User: An isoleucine sits on a target loop, just before a Cys-Pro-Lys-Cys motif. The protein is a thioredoxin family member from the Asgard group.

Target: MSKEITFILAPICPKCVRIKRWLKDLEETNPEIKISRYNIATQFKEIKKFKIKTIPTLIIGDIMLGGWIKEEEFRVALEKL

Starting binder: SNGEVDEALEEFEEVLKRVEDKLEKEGGGDFVLDFINRQEEDFKEWVRRQRRRGDDEEVEEVLREIIEDLKEILRN

Backbone model:
Amino acid sequence: MSKEITFILAPICPKCVRIKRWLKDLEETNPEIKISRYNIATQFKEIKKFKIKTIPTLIIGDIMLGGWIKEEEFRVALEKL
Amino acid sequence: SNGEVDEALEEFEEVLKRVEDKLEKEGGGDFVLDFINRQEEDFKEWVRRQRRRGDDEEVEEVLREIIEDLKEILRN
């Protein structure tokens, strides 16, 4: 099945800015990865199923990262995808 | 610079007010508006911390990104 990443964000979110850049770069170099983006301000009902505890949340396959996500954490999770 | 950050903060406040008005009119509910108010509070504290560290360039970059995200909400 396809490789998937889910990014749950909010509109006023400094912690989200770097992640947005990482995911944009990833899409450009790895088009086989499906990236789904959910904004809690406009898609609140759709986000309930993820049972998240913090914003941002980044789900890479089976790995869930949240809060101040370090680039190393992102890269390690990608390697397992 | 300080002036560019102050200008961006001013624009942020203006655009945020419009987003809050839009979300209130669309029946976004008290939960979403309360969440956004808490985000704003946390963000302003983050801004104050970064400015104390002399990181105005980062603050301006983040502010401009957030302003664009807010404007996108207004367009939809």

How do they fit together?

Reply: Every structure and binding effect here comes from computer prediction, with nothing measured. The binder has three helices, and its Phe12, Leu16, Gln39, Phe43 and Ile66 surround that isoleucine, the target's Ile12. Each candidate carries mutations made in the parent, the best binder so far.

User: Is the binder improved by Leu16Lys + Phe35Tyr?

Reply: It appears not; predicted binding worsens sharply. Leu16 lies against target Ile12, and Phe35 against target Ala10, Ile40 and Ile55. Both mutations bring polar groups to greasy surfaces, a plausible cost, but the candidate has no reliable pose to inspect.

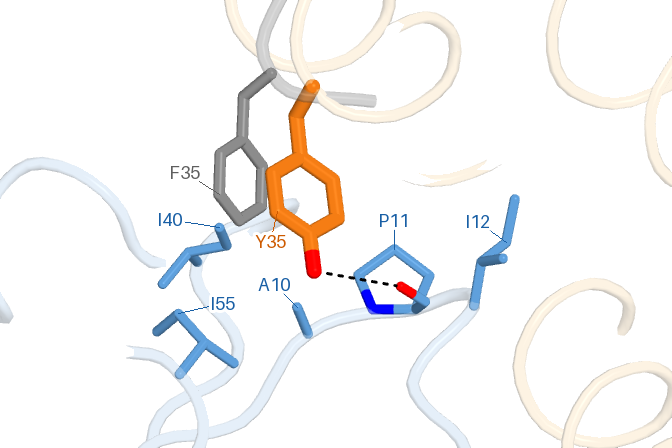
Phe35Tyr near target Ala10, Ile40 and Ile55, with the old side chain gray, the new one orange and target residues blue. Dashes in these pictures mark polar contacts in a single prediction; a bond that most other predictions lack is treated as absent in the text.

User: Any binding penalty from Leu16Ser + Glu40Asp?

Reply: Yes, a large predicted penalty. Serine removes most of the side chain covering target Ile12, which Glu40 only grazes. The placement becomes uncertain, and neither mutation can be singled out.

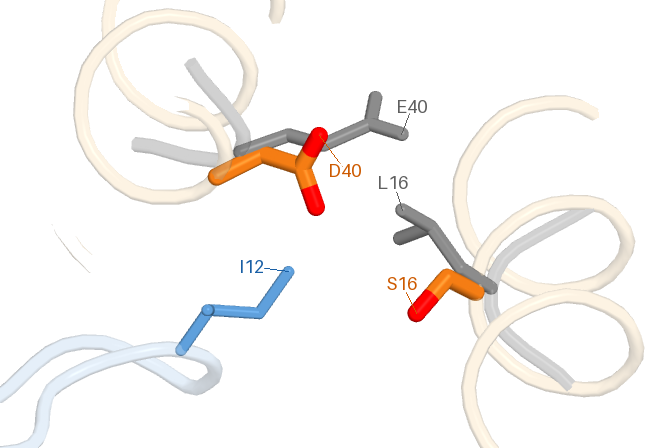
Leu16Ser + Glu40Asp beside target Ile12.

User: Does the Leu70Tyr candidate lose affinity?

Reply: Yes, it is predicted to lose a great deal. Leu70, on helix 3, lightly touches target Pro11 and Ile12. No dependable pose emerges with tyrosine, whose bulky ring may not fit there.

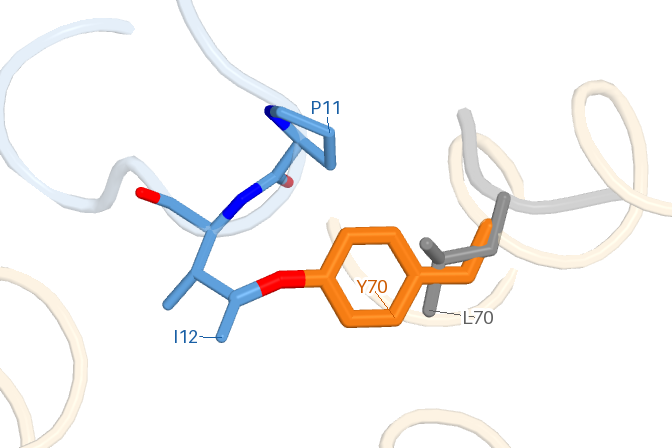
Leu70Tyr beside target Pro11 and Ile12.

User: Does Ile36Lys + Leu70Ile outperform the parent?

Reply: No, it underperforms badly in the prediction. Ile36 skims target Ile12 and Ala41, so lysine puts a charge near nonpolar groups, while isoleucine reshapes position 70. Either could explain why no convincing complex results.

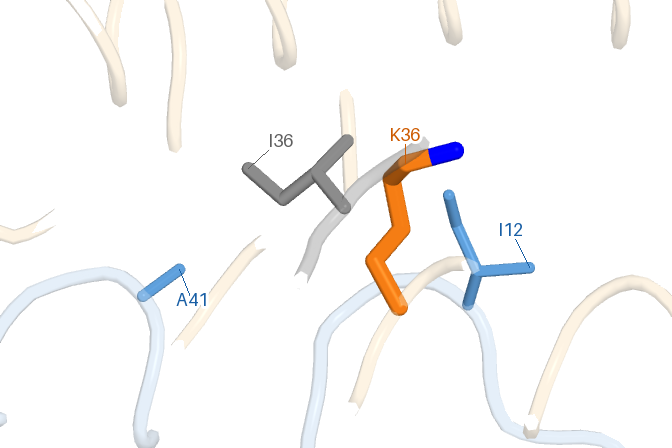
Ile36Lys near target Ile12 and Ala41.

User: Which binds more tightly, Leu16Val + Asp69Thr or the parent?

Reply: The candidate is predicted to, and becomes the parent. Val16 keeps only slight contact with target Ile12. Asp69's salt bridge to target Lys20 gives way to a hydrogen bond from Thr69, which also rests on target Pro11. Binder Leu70 settles onto Ile12 and binder Glu72 pairs with Lys20, though binder Val62 leaves target Val17. Threonine's methyl and hydroxyl may suit this mixed surface, but the mutations share the credit.

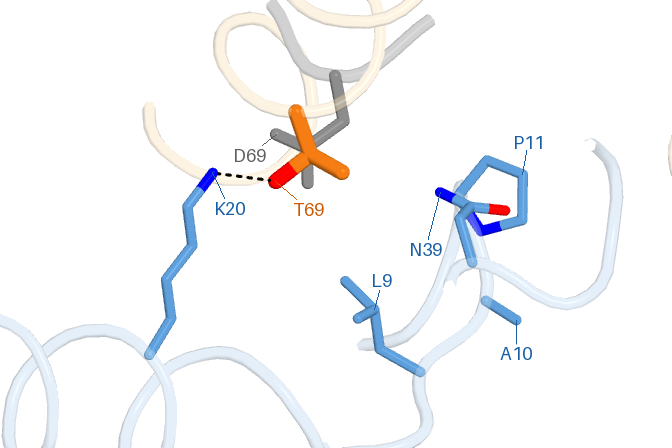
Asp69Thr among target Leu9, Ala10, Pro11, Lys20 and Asn39.

User: Would Glu20Leu + Arg75Ala bind more weakly or more strongly?

Reply: Probably neither; the predictions are roughly equal, so the parent stays. Neither position makes lasting contact with the target, before or after.

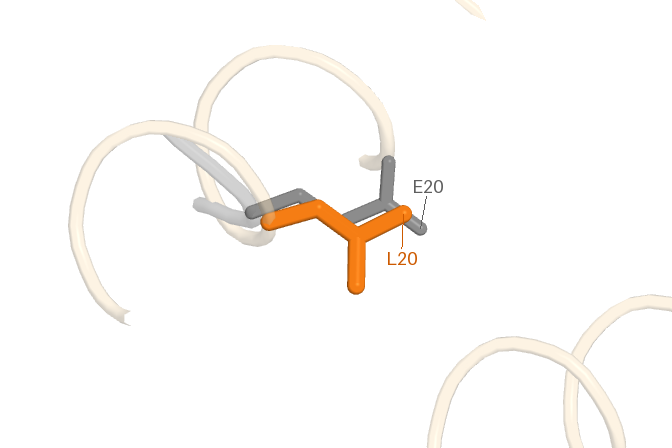
Glu20Leu, with no target residue close enough to draw.

User: Does Val32Pro + Gln39Asp improve the binder?

Reply: It appears not; computed binding is far worse. Pro32 gives up valine's faint contact with target Ala41 and may distort helix 2. Asp39 still touches target Ile12 but lacks glutamine's hydrogen bond to its backbone. Binder Phe35 also leaves target Ala10, and a new salt bridge from binder Asp30 to target Lys45 evidently cannot compensate.

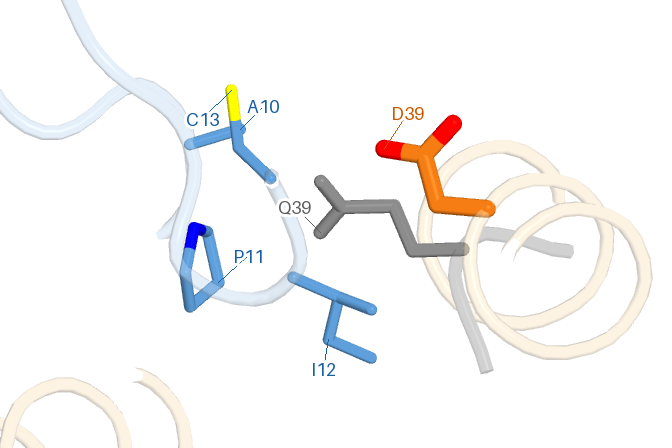
Gln39Asp beside target Ala10, Pro11, Ile12 and Cys13.

User: Is there a penalty for Phe43Pro + Leu70Tyr?

Reply: Yes, a heavy one is predicted. Phe43 covers target Ile12 and Pro14, and Leu70 covers target Pro11 and Ile12. Proline removes an aromatic ring and tends to break helices, but Leu70Tyr already fares badly alone, and there is no trustworthy pose to separate them.

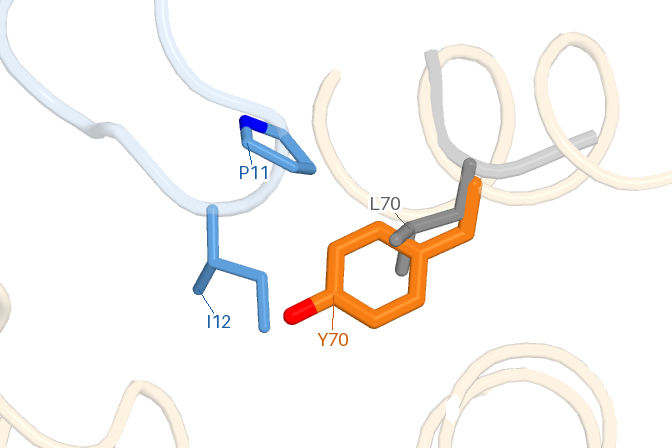
Leu70Tyr near target Pro11 and Ile12, with the candidate laid onto the earlier design's pose.

User: Does Gly28Tyr + Gly29Pro lose affinity?

Reply: No, it gains predicted affinity, and both mutations are carried forward. Neither loop glycine holds onto the target, whereas Tyr28 reaches target Thr42. Pro29 makes no steady contact in this candidate but may stiffen the loop, so either could contribute.

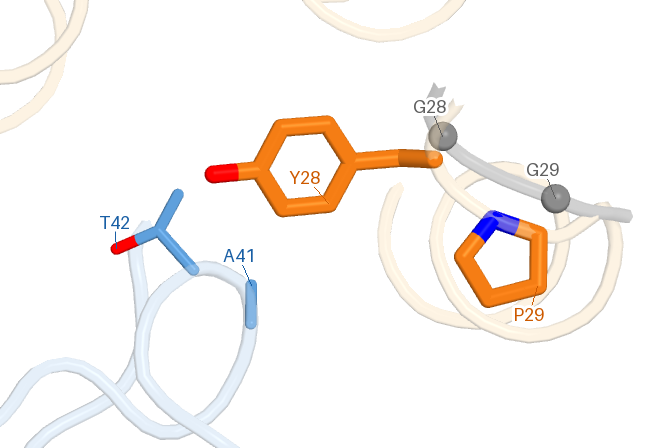
Gly28Tyr + Gly29Pro near target Ala41 and Thr42.

User: Does Glu65Ser outperform the parent?

Reply: Yes, it is computed to bind better, making it the new parent. Ser65 retains glutamate's contact with target Val17 and adds a backbone hydrogen bond to target Lys20. Binder Glu68 forms a salt bridge with that lysine, and binder Ile36 meets target Pro11. The smaller side chain perhaps lets helix 3 sit closer.

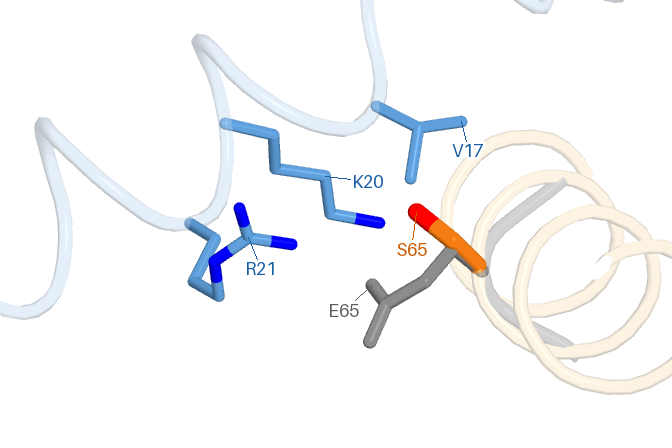
Glu65Ser beside target Val17, Lys20 and Arg21.

User: On this parent, which binds more tightly, Val32Pro + Gln39Asp or the unchanged sequence?

Reply: The parent, by a wide predicted margin. Its Val32 rests on target Ala41 and Phe44, and its Gln39 bonds to the backbone of target Ile12. The candidate docks differently, with Pro32 against target Ile52 through Ile55 and Asp39 making a backbone hydrogen bond with target Trp68.

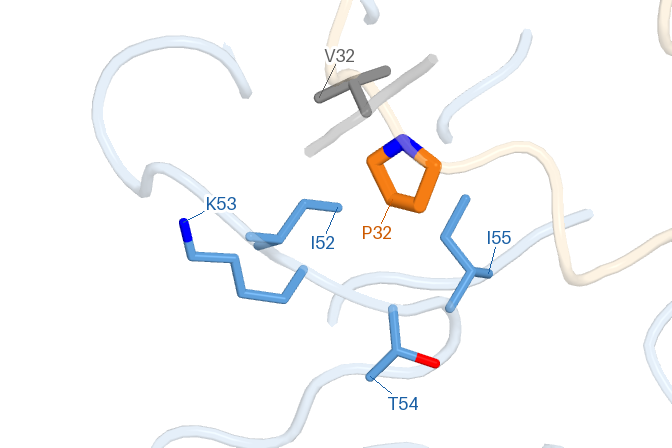
Val32Pro near target Ile52, Lys53, Thr54 and Ile55, with the old binder laid onto the new pose.

User: Would Val32Pro + Glu40Ala be weaker or stronger?

Reply: Much weaker, the prediction suggests. Pro32 keeps target Ala41 but loses target Phe44, while position 40 only brushes target Ile12 either way. Proline is the likelier cause.

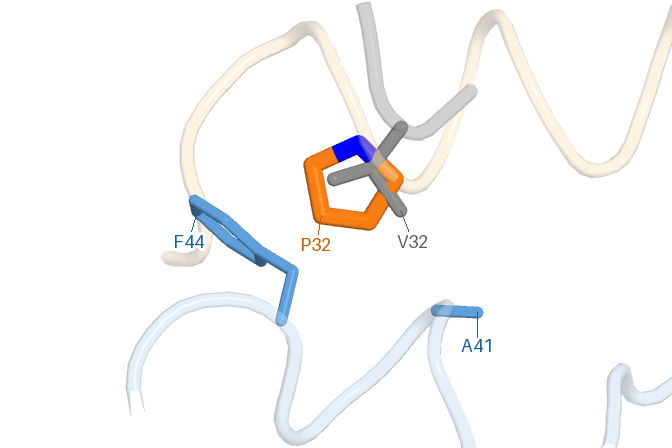
Val32Pro beside target Ala41 and Phe44.

User: Is the binder improved by Phe35Met + Gln39Asp?

Reply: It appears not; predicted binding hardly changes, and the parent stays. Met35 holds target Ile40 and Ala41 but drops target Ala10, and Asp39 lacks the bond to target Ile12's backbone. Binder Tyr28 gains target Phe44 while binder Leu23 loses target Thr42, so gains and losses may cancel.

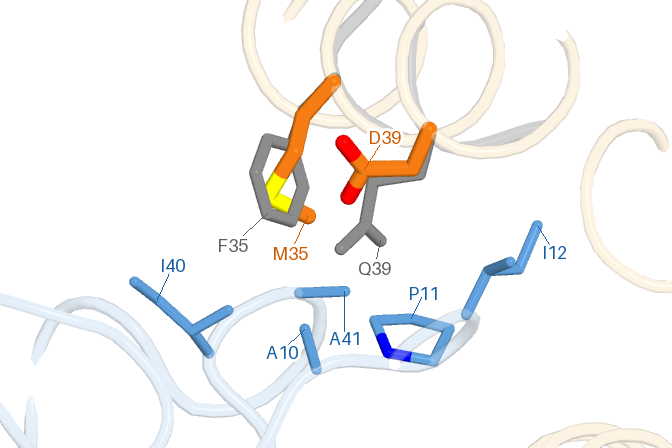
Phe35Met + Gln39Asp among target Ala10, Pro11, Ile12, Ile40 and Ala41.

User: Any penalty from Val32Pro + Asn76Gln?

Reply: Yes, a clear predicted penalty. Gln76 reaches target Thr42 with a hydrogen bond that asparagine does not make. However, Pro32 loses target Phe44 and scarcely meets target Ala41, and binder Leu23, Pro29 and Phe35 each lose contact with that stretch. Those losses probably outweigh the new bond.

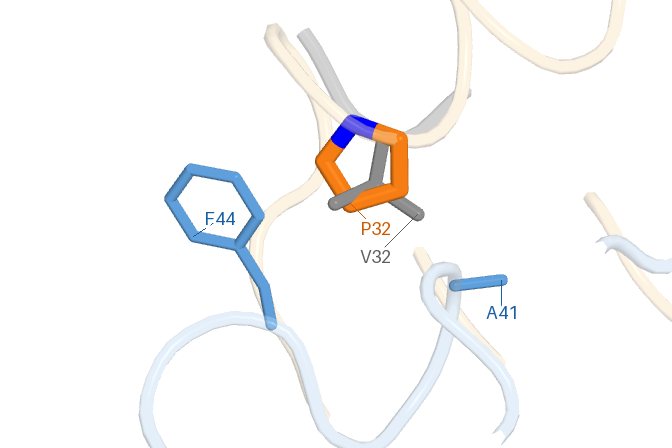
Val32Pro near target Ala41 and Phe44.

User: Does Phe43Trp + Ile73Thr lose affinity?

Reply: Yes, the expected loss is large. Tryptophan may crowd target Ile12 and Pro14 where Phe43 fits, and threonine offers less nonpolar surface than Ile73 to target Pro11 and Thr42. Without a credible pose, both remain suspects.

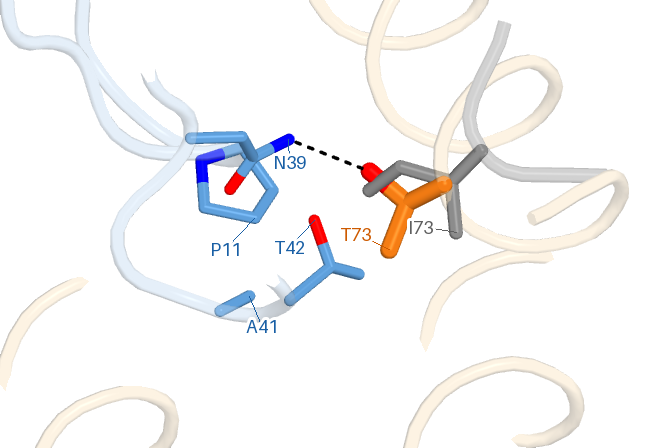
Ile73Thr near target Pro11, Asn39, Ala41 and Thr42.

User: Does Gln39Asp alone outperform the parent?

Reply: No, it underperforms in the prediction. Aspartate is shorter and has no amide to donate a hydrogen bond, which probably explains the lost bond to target Ile12's backbone. Binder Phe35 also leaves target Ala10 and Ile40, and binder Leu23 leaves target Thr42. The earlier tie therefore suggests that Met35 offsets this cost, though the contacts do not clearly show how.

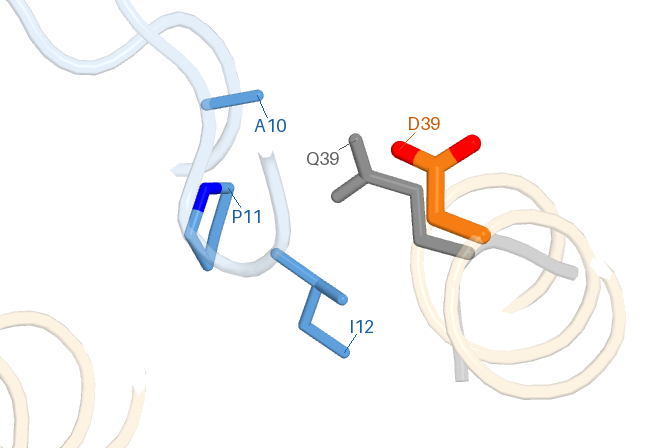
Gln39Asp beside target Ala10, Pro11 and Ile12.

User: Which design is best overall?

Reply: The one carrying Leu16Val + Gly28Tyr + Gly29Pro + Glu65Ser + Asp69Thr. It has a confidently modelled interface and far better predicted binding than the start.

Final binder: SNGEVDEALEEFEEVVKRVEDKLEKEGYPDFVLDFINRQEEDFKEWVRRQRRRGDDEEVEEVLRSIIETLKEILRN

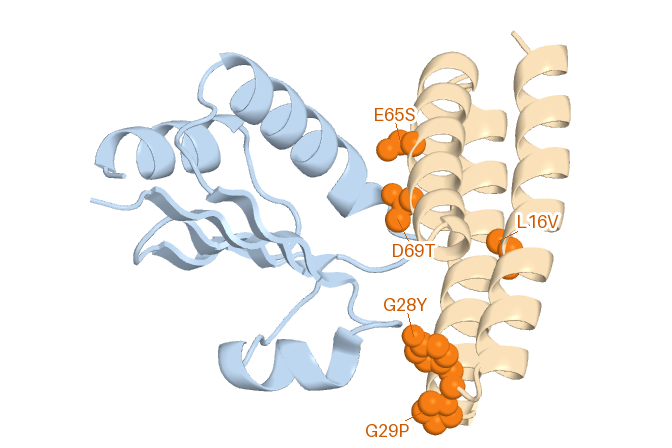
The final complex, with the target pale blue, the binder pale orange and side chains that differ from the start as orange spheres.

User: What does this target want from a binder?

Reply: The predictions favor a nonpolar cradle for target Pro11, Ile12 and Pro14, formed by binder Phe12, Ile36, Phe43, Val62, Ile66, Leu70 and Ile73, with Gln39 bonding to Ile12's backbone. The target stretch from Ile40 to Phe44 suits hydrophobic and aromatic side chains, notably binder Tyr28, Phe31, Val32 and Phe35. Around target Val17, Lys20 and Arg21, they favor small polar Ser65 and Thr69 alongside acidic Glu61 and Glu68.

They disfavor tyrosine at binder position 70 and aspartate alone at 39. Proline in helix 2 and lysine or serine beside the cradle also look best avoided, although those appear only with other mutations.